# Mutating a nanobody against Darcynin

The target is Darcynin, from Pseudomonadota: MNTAPETVTLFMLVKANRSWLDASADERQRNIATHLAPLLTQYEGALRLRYFDTEFYSARISDIWIWEAANHAVWQGFTEALRDTPFWNDFFEIKEILQGVEAQHL

The starting nanobody, numbered sequentially rather than by an antibody scheme: QVQLVESGGGLVQAGGSLRLSCAASESLSSFSTMGWFRQAPGPEREFVATINLQFNLLYYRNSVKGRFTISRDNAKNTVYLQMNNMKPEDTAVYYCAATRWYAVKLAGPWEYWGQGTQVTVSS

Predicted starting complex, target first:
């Protein structure tokens, strides 16, 4: 087989906690800049993020964060670092992390 | 179909200023990050400035820090690049780009591109 290693796609299903919901726009910006943006810069080229606000569609899941990582080692290293930030267990409750691959057919 | 249209380019003397505009065909809230790139005669497009539209996080190429400012007007679905104290090395075609992914600096891919606007800085 002559294919490059496939990226790993992770769907992180989360529920925002009061600490995030009650934060001001400035507080949210400060926390993103302090804790999340540096990690995304560290993994630039190997990890990217797309996020969706789902609060209008689900009471259980307020947001879905879609991560694409170059490989499992990148994902492991990133999540080890993310666990040390308020984003892992203070601002959001992580309900589930799903791994998938892009479907070729339905 | 997302379309980005740049305007505001032209000829300016060294030390002068220009403001570029990038009008998007849909709400800026549909994107995560927008930015400006430039290409001089030669190899590649280079990063100039980016803005994360949800958190207002700004990022600049080192050579333009303090001279260029990226900003936006949500009501007009437009992102701007204010270029002050311009230098001959700023001469390039400037491109607006957007993505629905969080992008920091050059991290891509950038999904949508404008056609470009020429900026020429004379001595």
């Amino acid at each position: 087989m002559n294919t490059a290693p496939e990226t790993v796609t992770l769907f992180m299903l989360v529920k925002a906690n009061r600490s995030w919901l009650d934060a001001s726009a400035d507080e949210r910006q400060r926390n993103i800049a302090t804790h999340l943006a540096p990690l995304l810069t560290q993994y630039e080229g190997a990890l990217r993020l797309r996020y969706f606000d789902t609060e209008f569609y689900s009471a259980r899941i307020s947001d879905i964060w879609i991560w694409e990582a170059a490989n499992h080692a990148v994902w492991q290293g990133f999540t080890e670092a993310l666990r040390d930030t308020p984003f892992w267990n203070d601002f959001f409750e992580i309900k589930e992390i799903l791994q998938g691959v892009e479907a070729q057919h339905l | 179909q997302v379309q980005l249209v740049e305007s505001g380019g032209g000829l300016v003397q060294a030390g002068g200023s220009l403001r570029l505009s990038c009008a998007a065909s849909e709400s800026l809230s549909s994107f995560s990050t927008m930015g400006w790139f430039r290409q001089a005669p030669g190899p590649e497009r280079e990063f100039v400035a980016t803005i994360n539209l949800q958190f207002n996080l700004l990022y600049y190429r080192n050579s333009v820090k303090g001279r260029f400012t990226i900003s936006r007007d949500n009501a007009k679905n437009t992102v701007y690049l204010q270029m002050n104290n311009m230098k001959p090395e700023d001469t390039a075609v400037y491109y607006c780009a957007a993505t629905r992914w969080y992008a920091v600096k050059l991290a891509g891919p950038w999904e949508y591109w404008g056609q470009g606007t020429q900026v020429t800085v004379s001595s």

Every structure and outcome here is a computer prediction, not a measurement.

## The binder's CDR2 and CDR3 loops

Suppose we could order the binder with Q54->Y and F55->Y. Does it bind better or worse than its parent sequence, the starting nanobody?

Prediction: Worse. In the parent, Q54 rests against target Y51, while F55 contacts target I32 and makes a backbone hydrogen bond to target Q29. The mutant cannot be placed reliably, so crowding by the larger tyrosines is only a guess.

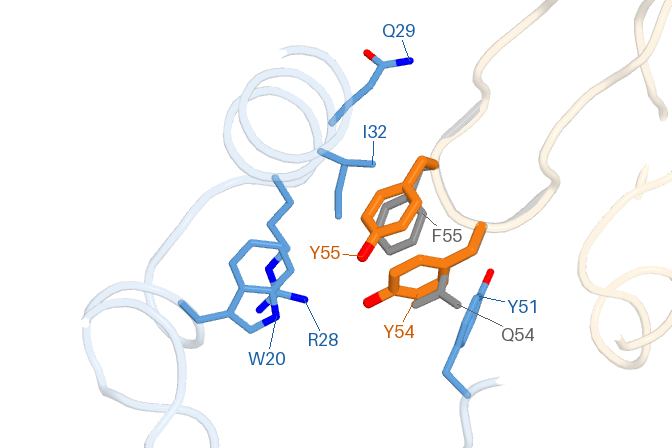
Q54->Y and F55->Y overlaid on the parent near target Q29, I32 and Y51, with old side chains gray, new ones orange and target residues blue. These views use one predicted model apiece and draw its polar contacts as dashes; the discussion ignores those that don't recur across predictions.

Should we consider N56->V with Y102->D a downgrade?

Prediction: Yes, a large one. Binder N56 has a backbone hydrogen bond to target Q29. Binder Y102 lies against target L40 and L49, pairing its backbone with the latter's. The mutant's position is uncertain, but a charged aspartate probably suits those leucines poorly.

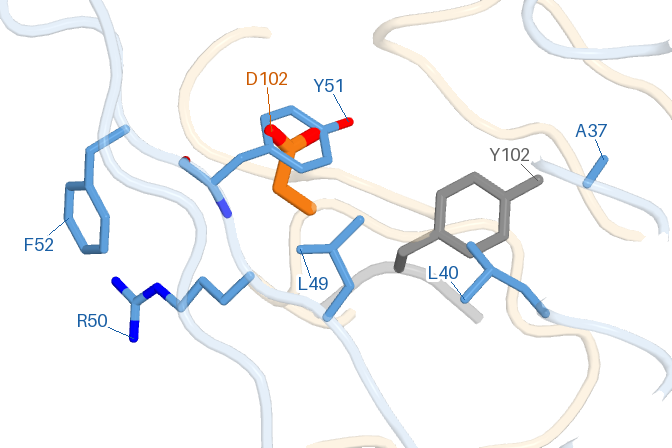
Y102->D overlaid near target L40 and L49.

Up, down or flat: binding after F55->T and G108->A?

Prediction: Far down. No dependable binding geometry emerges. Threonine lacks the ring that meets target I32, which may be costly, though binder G108, which grazes target R48, also changes.

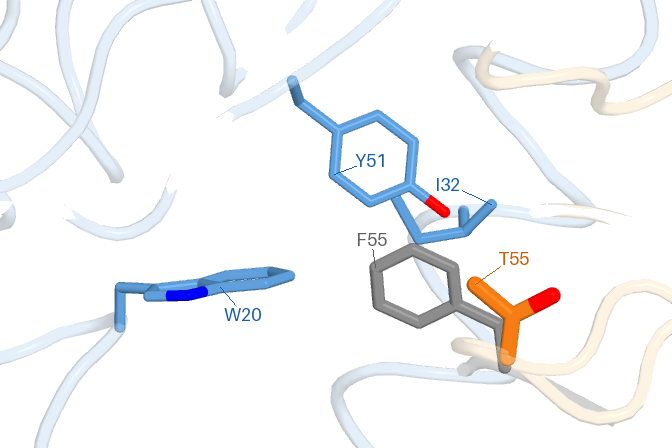
F55->T overlaid near target I32 and Y51.

Would a mutant with F55->R and Y59->R bind better or worse?

Prediction: Much worse. Binder Y59 only brushes target T41, whereas F55 sits against hydrophobic target I32. Putting a charge there seems the likelier problem, but the new contacts cannot be established.

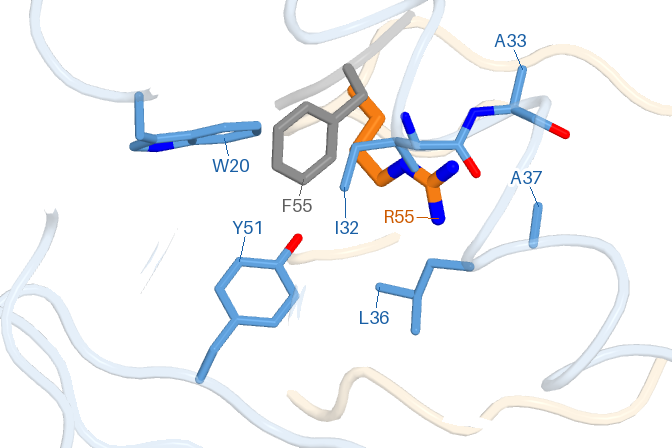
F55->R overlaid near target I32, L36 and Y51.

Is Q54->N with V104->A a step backward?

Prediction: No, an upgrade. The shorter N54 still meets target Y51. Where V104 skimmed target T41 and E44, A104 makes a backbone hydrogen bond to that glutamate, and binder F55 gains contact with target L36, L49 and Y51. Smaller side chains may let both loops settle closer. Both mutations enter the parent sequence.

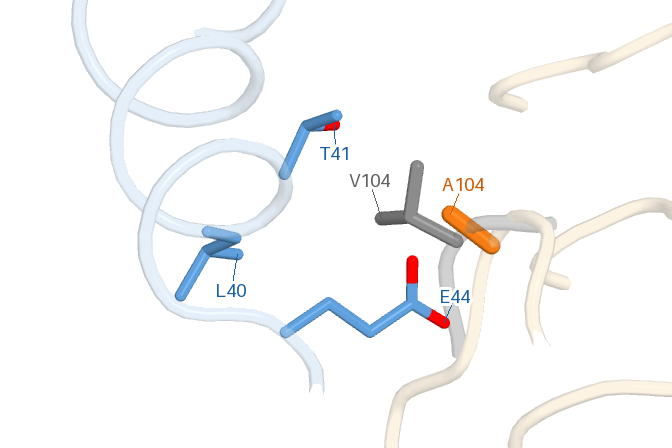
V104->A beside target L40, T41 and E44.

## CDR3 around target E44 and R48

Which way does binding go after K105->E and P109->E?

Prediction: Up. Binder position 105 keeps its backbone hydrogen bond to target E44, while position 109 loses a glancing contact with target R48 and finds no steady partner. These contacts do not explain the gain. This mutant becomes the parent sequence.

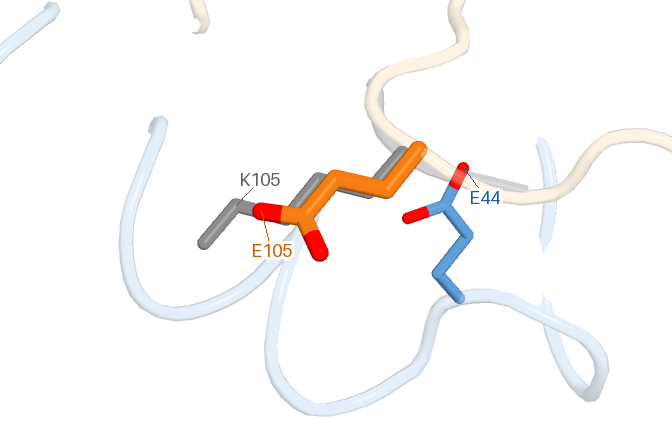
K105->E beside target E44.

If we order W101->F with A104->Y, should we expect better or worse binding?

Prediction: Worse. Binder W101 spans target R48, L49, R50 and E68, and the smaller phenylalanine misses the leucine. Y104 keeps the backbone bond and leans on target T41 and E44, while binder Y59 also gains target T41. Added contacts evidently need not help, though either mutation could be responsible.

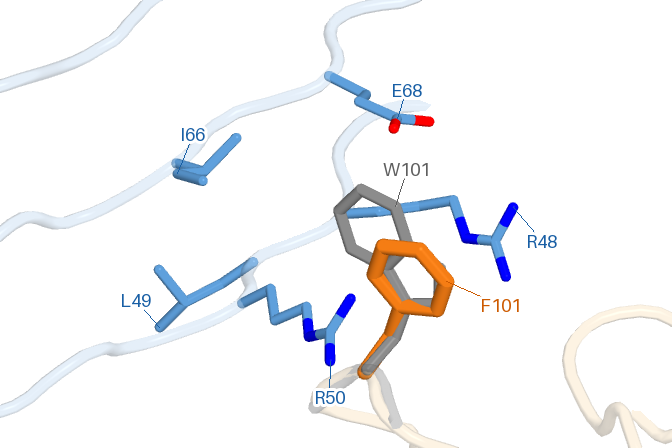
W101->F beside target R48, L49, R50 and E68.

Does E105->D with L106->V count as a downgrade?

Prediction: Yes. Both parent residues make backbone hydrogen bonds to target E44, and both bonds disappear. D105 puts its negative charge near that glutamate, probably repelling it, and V106 scarcely reaches the surface that leucine covered.

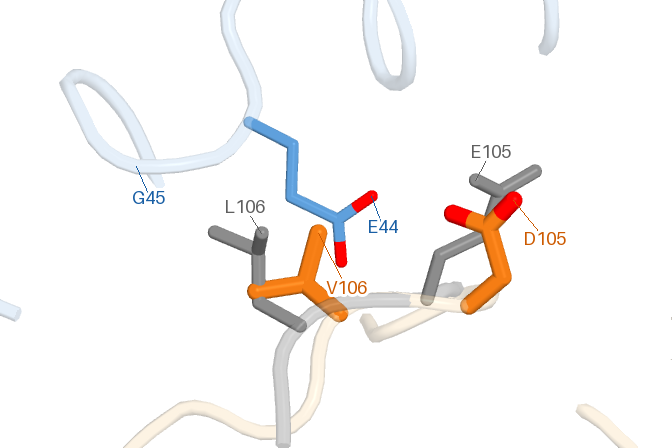
E105->D and L106->V beside target E44 and G45.

Does binding rise, fall or hold with A104->R and L106->S?

Prediction: It falls. R104 trades the backbone bond to target E44 for packing and a hydrogen bond at target T41. S106 keeps its backbone bond but loses leucine's packing, and binder E109 now lies near the like-charged target E44. A looser fit around that glutamate is a plausible cause.

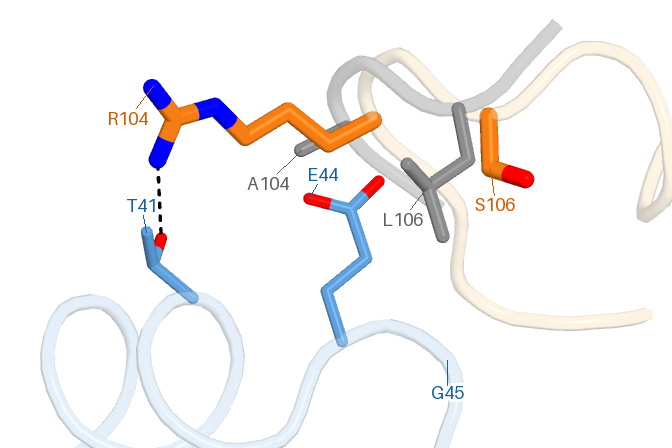
A104->R and L106->S beside target T41 and E44.

## CDR2 and CDR3 along the target's helical surface

Is binding better or worse with F55->S and L106->R?

Prediction: Far worse. In the parent, F55 nestles among target I32, L36, L49 and Y51, and L106 holds target E44. The mutant has no trustworthy placement. Small, polar serine probably cannot cover that hydrophobic patch, though the arginine may contribute.

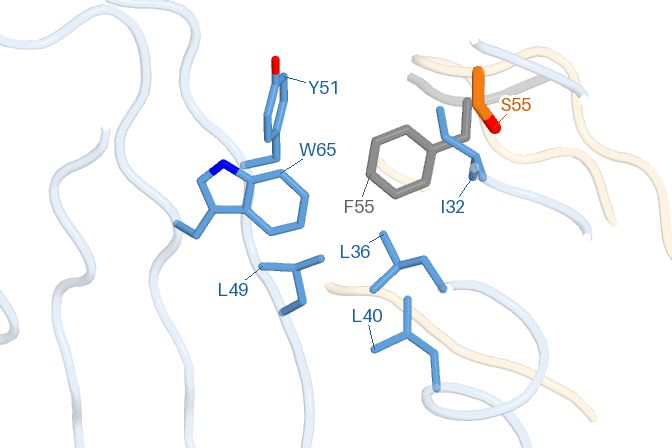
F55->S overlaid near target I32, L36, L49 and Y51.

Would N56->T with L57->P be a step down?

Prediction: Yes, a downgrade. T56 loses the backbone bond to target Q29. Leucine reached target I32, A33 and A37, but proline retains only A33, and binder F55 loses target L36. Proline's constrained backbone may distort the loop.

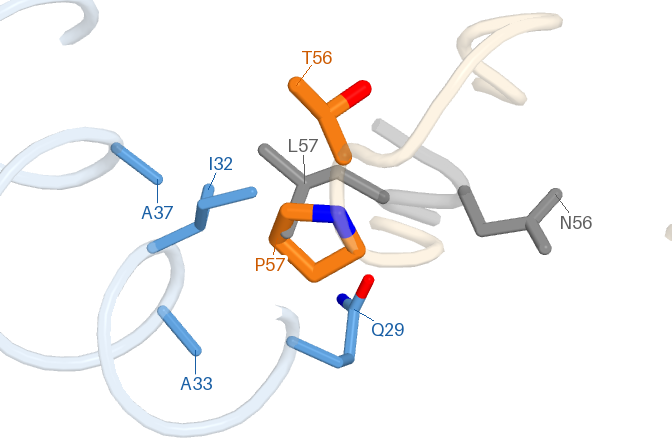
N56->T and L57->P beside target Q29, I32, A33 and A37.

Up, down or flat after L57->V and L106->I?

Prediction: Flat. V57 keeps only target A37, while I106 preserves both the packing and the backbone bond at target E44. Binder Y59 gains a hydrogen bond to target T41, perhaps offsetting the loss. The parent sequence stays unchanged.

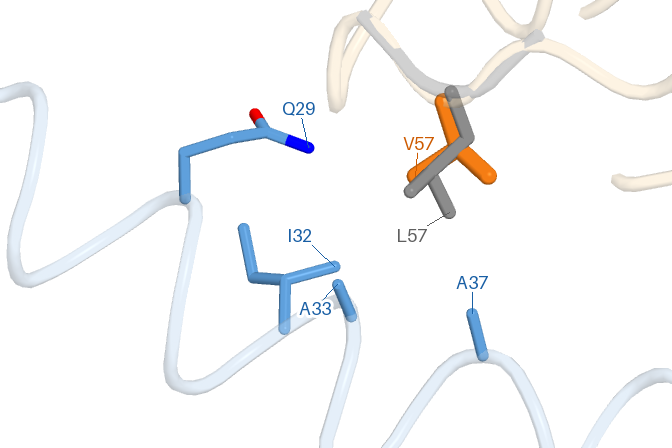
L57->V beside target I32, A33 and A37.

## CDR3 between the target's loop and strand

Would ordering A103->Y with E105->N get us a better or worse binder?

Prediction: A worse one. Alanine hardly met target E44, whereas Y103 lies against target E44 and R48 and hydrogen bonds to the arginine. N105 keeps its backbone bond. However, binder Y102 loses its packing against target L49, so the new ring may unsettle its neighbor.

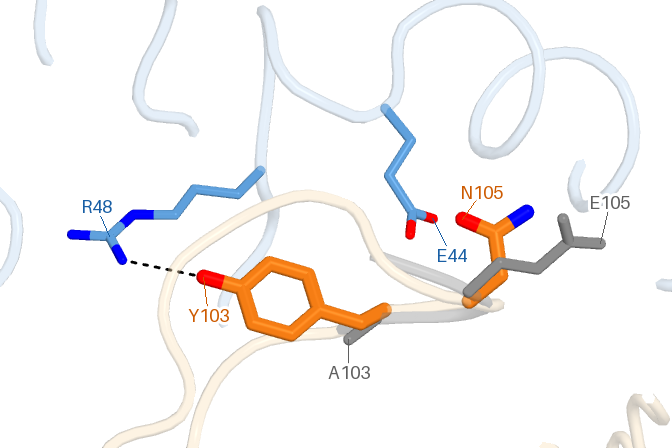
A103->Y and E105->N beside target E44 and R48.

Should E105->K with W110->F be called a downgrade?

Prediction: No, essentially a lateral move. Lysine keeps the backbone bond to target E44, and neither ring at binder position 110 steadily engages the target. Binder R100 no longer sits near the like-charged target R50, without net benefit. The charge at 105 may matter little. Neither mutation is kept.

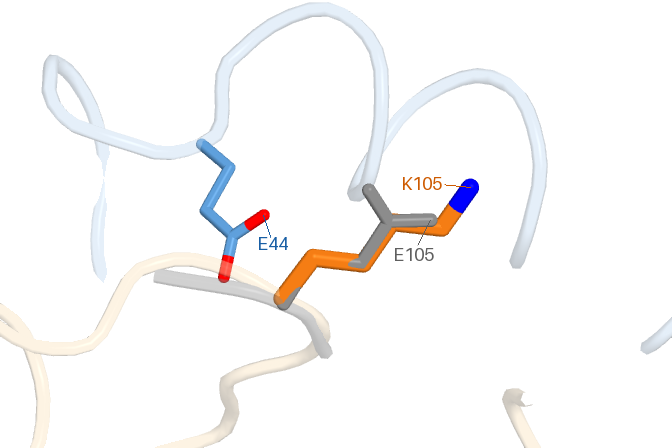
E105->K beside target E44.

Where does binding go with R100->K and Y102->R?

Prediction: Sharply down. The mutant cannot be positioned with confidence. Lysine preserves the positive charge that R100 holds against target R50, so suspicion falls more on replacing Y102's ring with a charge beside target L40 and L49.

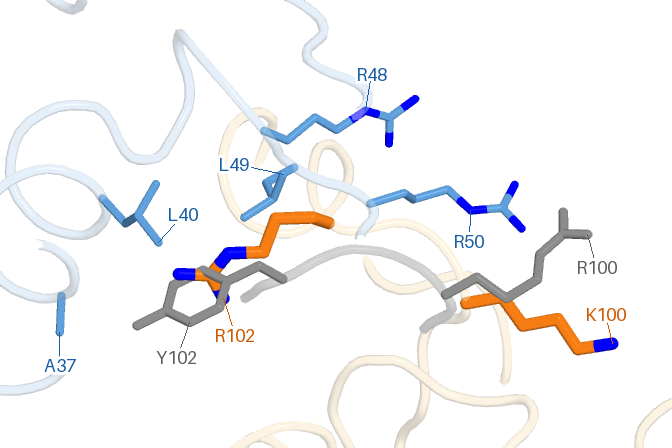
R100->K and Y102->R overlaid near target L40, L49 and R50.

Does the A104->G, L106->F mutant bind better or worse than the parent sequence?

Prediction: Worse. Both backbone bonds to target E44 survive, and F106 extends its contact to target G45. Binder E109 bonds to the backbone of target G45 but also presses against target E44. Charge repulsion or glycine's flexibility might outweigh the additions.

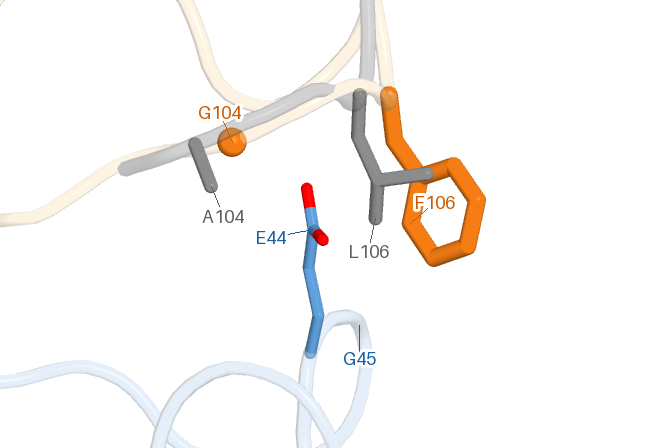
A104->G and L106->F beside target E44 and G45.

Do we lose ground with Y102->S and L106->F?

Prediction: Yes, a great deal. S102 loses the ring's contacts with target L40 and L49, and its backbone pairs with target G45 and L47 instead of L49. F106 leaves target E44, while binder F55 picks up target L40. This suggests that the tyrosine helps hold CDR3 in register.

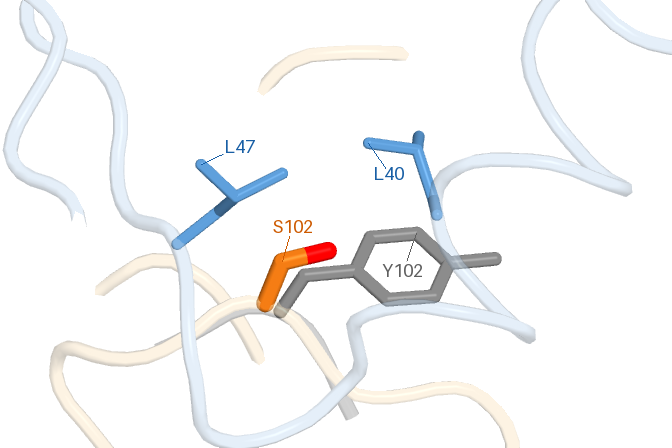
Y102->S near target L40 and L47, with the parent overlaid on the mutant's pose.

## CDR2 and CDR1

Is binding up, down or flat with N56->D and Y59->F?

Prediction: Flat. Aspartate, shaped much like asparagine, keeps the backbone bond to target Q29. Binder position 59 remains marginal, brushing target A37 and T41 before and only T41 afterward. The parent sequence is retained.

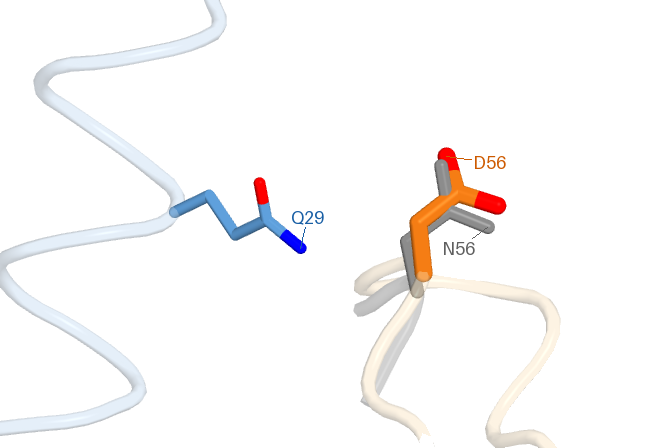
N56->D beside target Q29.

If we order L28->I with L53->F, is binding better or worse?

Prediction: Better. Neither position has a steady target contact before or after. Binder E109 gains packing against target E44, while binder L57 loses it with target I32, and binder Y102 with target L49. The contacts leave the gain unexplained, though loop shape could be involved. Both mutations are kept.

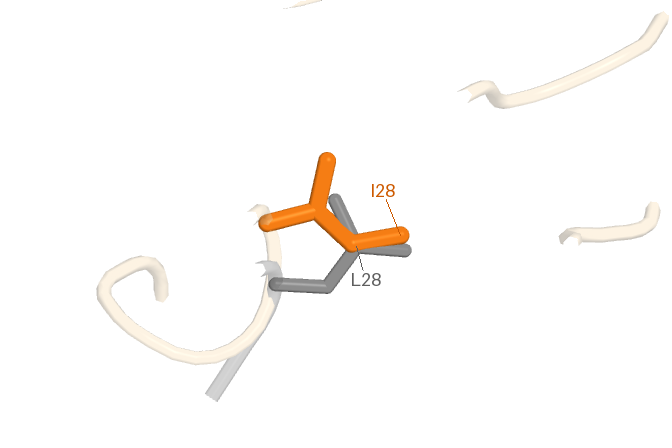
L28->I, with no target residue near enough to draw.

## What Darcynin wants from a binder

The best design carries L28->I, L53->F, Q54->N, V104->A, K105->E and P109->E, and is predicted to bind far better than the start: QVQLVESGGGLVQAGGSLRLSCAASESISSFSTMGWFRQAPGPEREFVATINFNFNLLYYRNSVKGRFTISRDNAKNTVYLQMNNMKPEDTAVYYCAATRWYAAELAGEWEYWGQGTQVTVSS

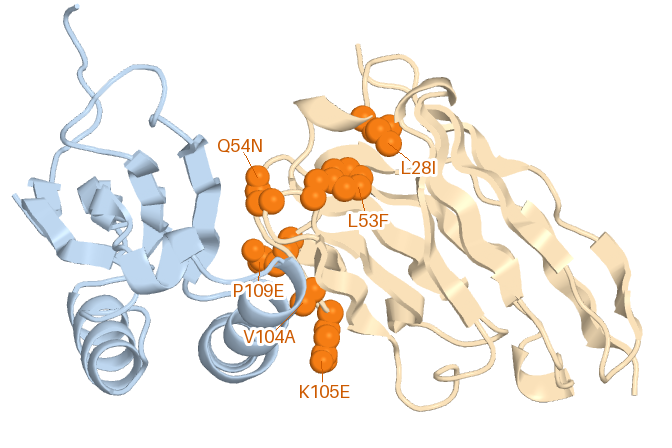
The final complex, with the target pale blue, the binder pale orange and mutated side chains as orange spheres.

Because the mutations come in pairs, preferences at single positions are inferences. The predictions favor three aromatic anchors on the binder: F55 against target I32, L36, L49 and W65; W101 across target R48, L49, R50 and E68; and Y102 against target L40, with its backbone paired to target L49.

Around these, they favor a compact N54 beside target Y51, asparagine or aspartate at binder 56 for the backbone bond to target Q29, and leucine or valine at binder 57 against the helical surface. Binder residues 104 to 106 fare best keeping their backbone bonds to target E44, with alanine at 104, glutamate or lysine at 105, and leucine or isoleucine at 106.

The predictions argue most strongly against small polar or charged replacements for binder F55 and Y102. They also disfavor mutants with proline at 57, bulky residues at 103 or 104, or aspartate at 105.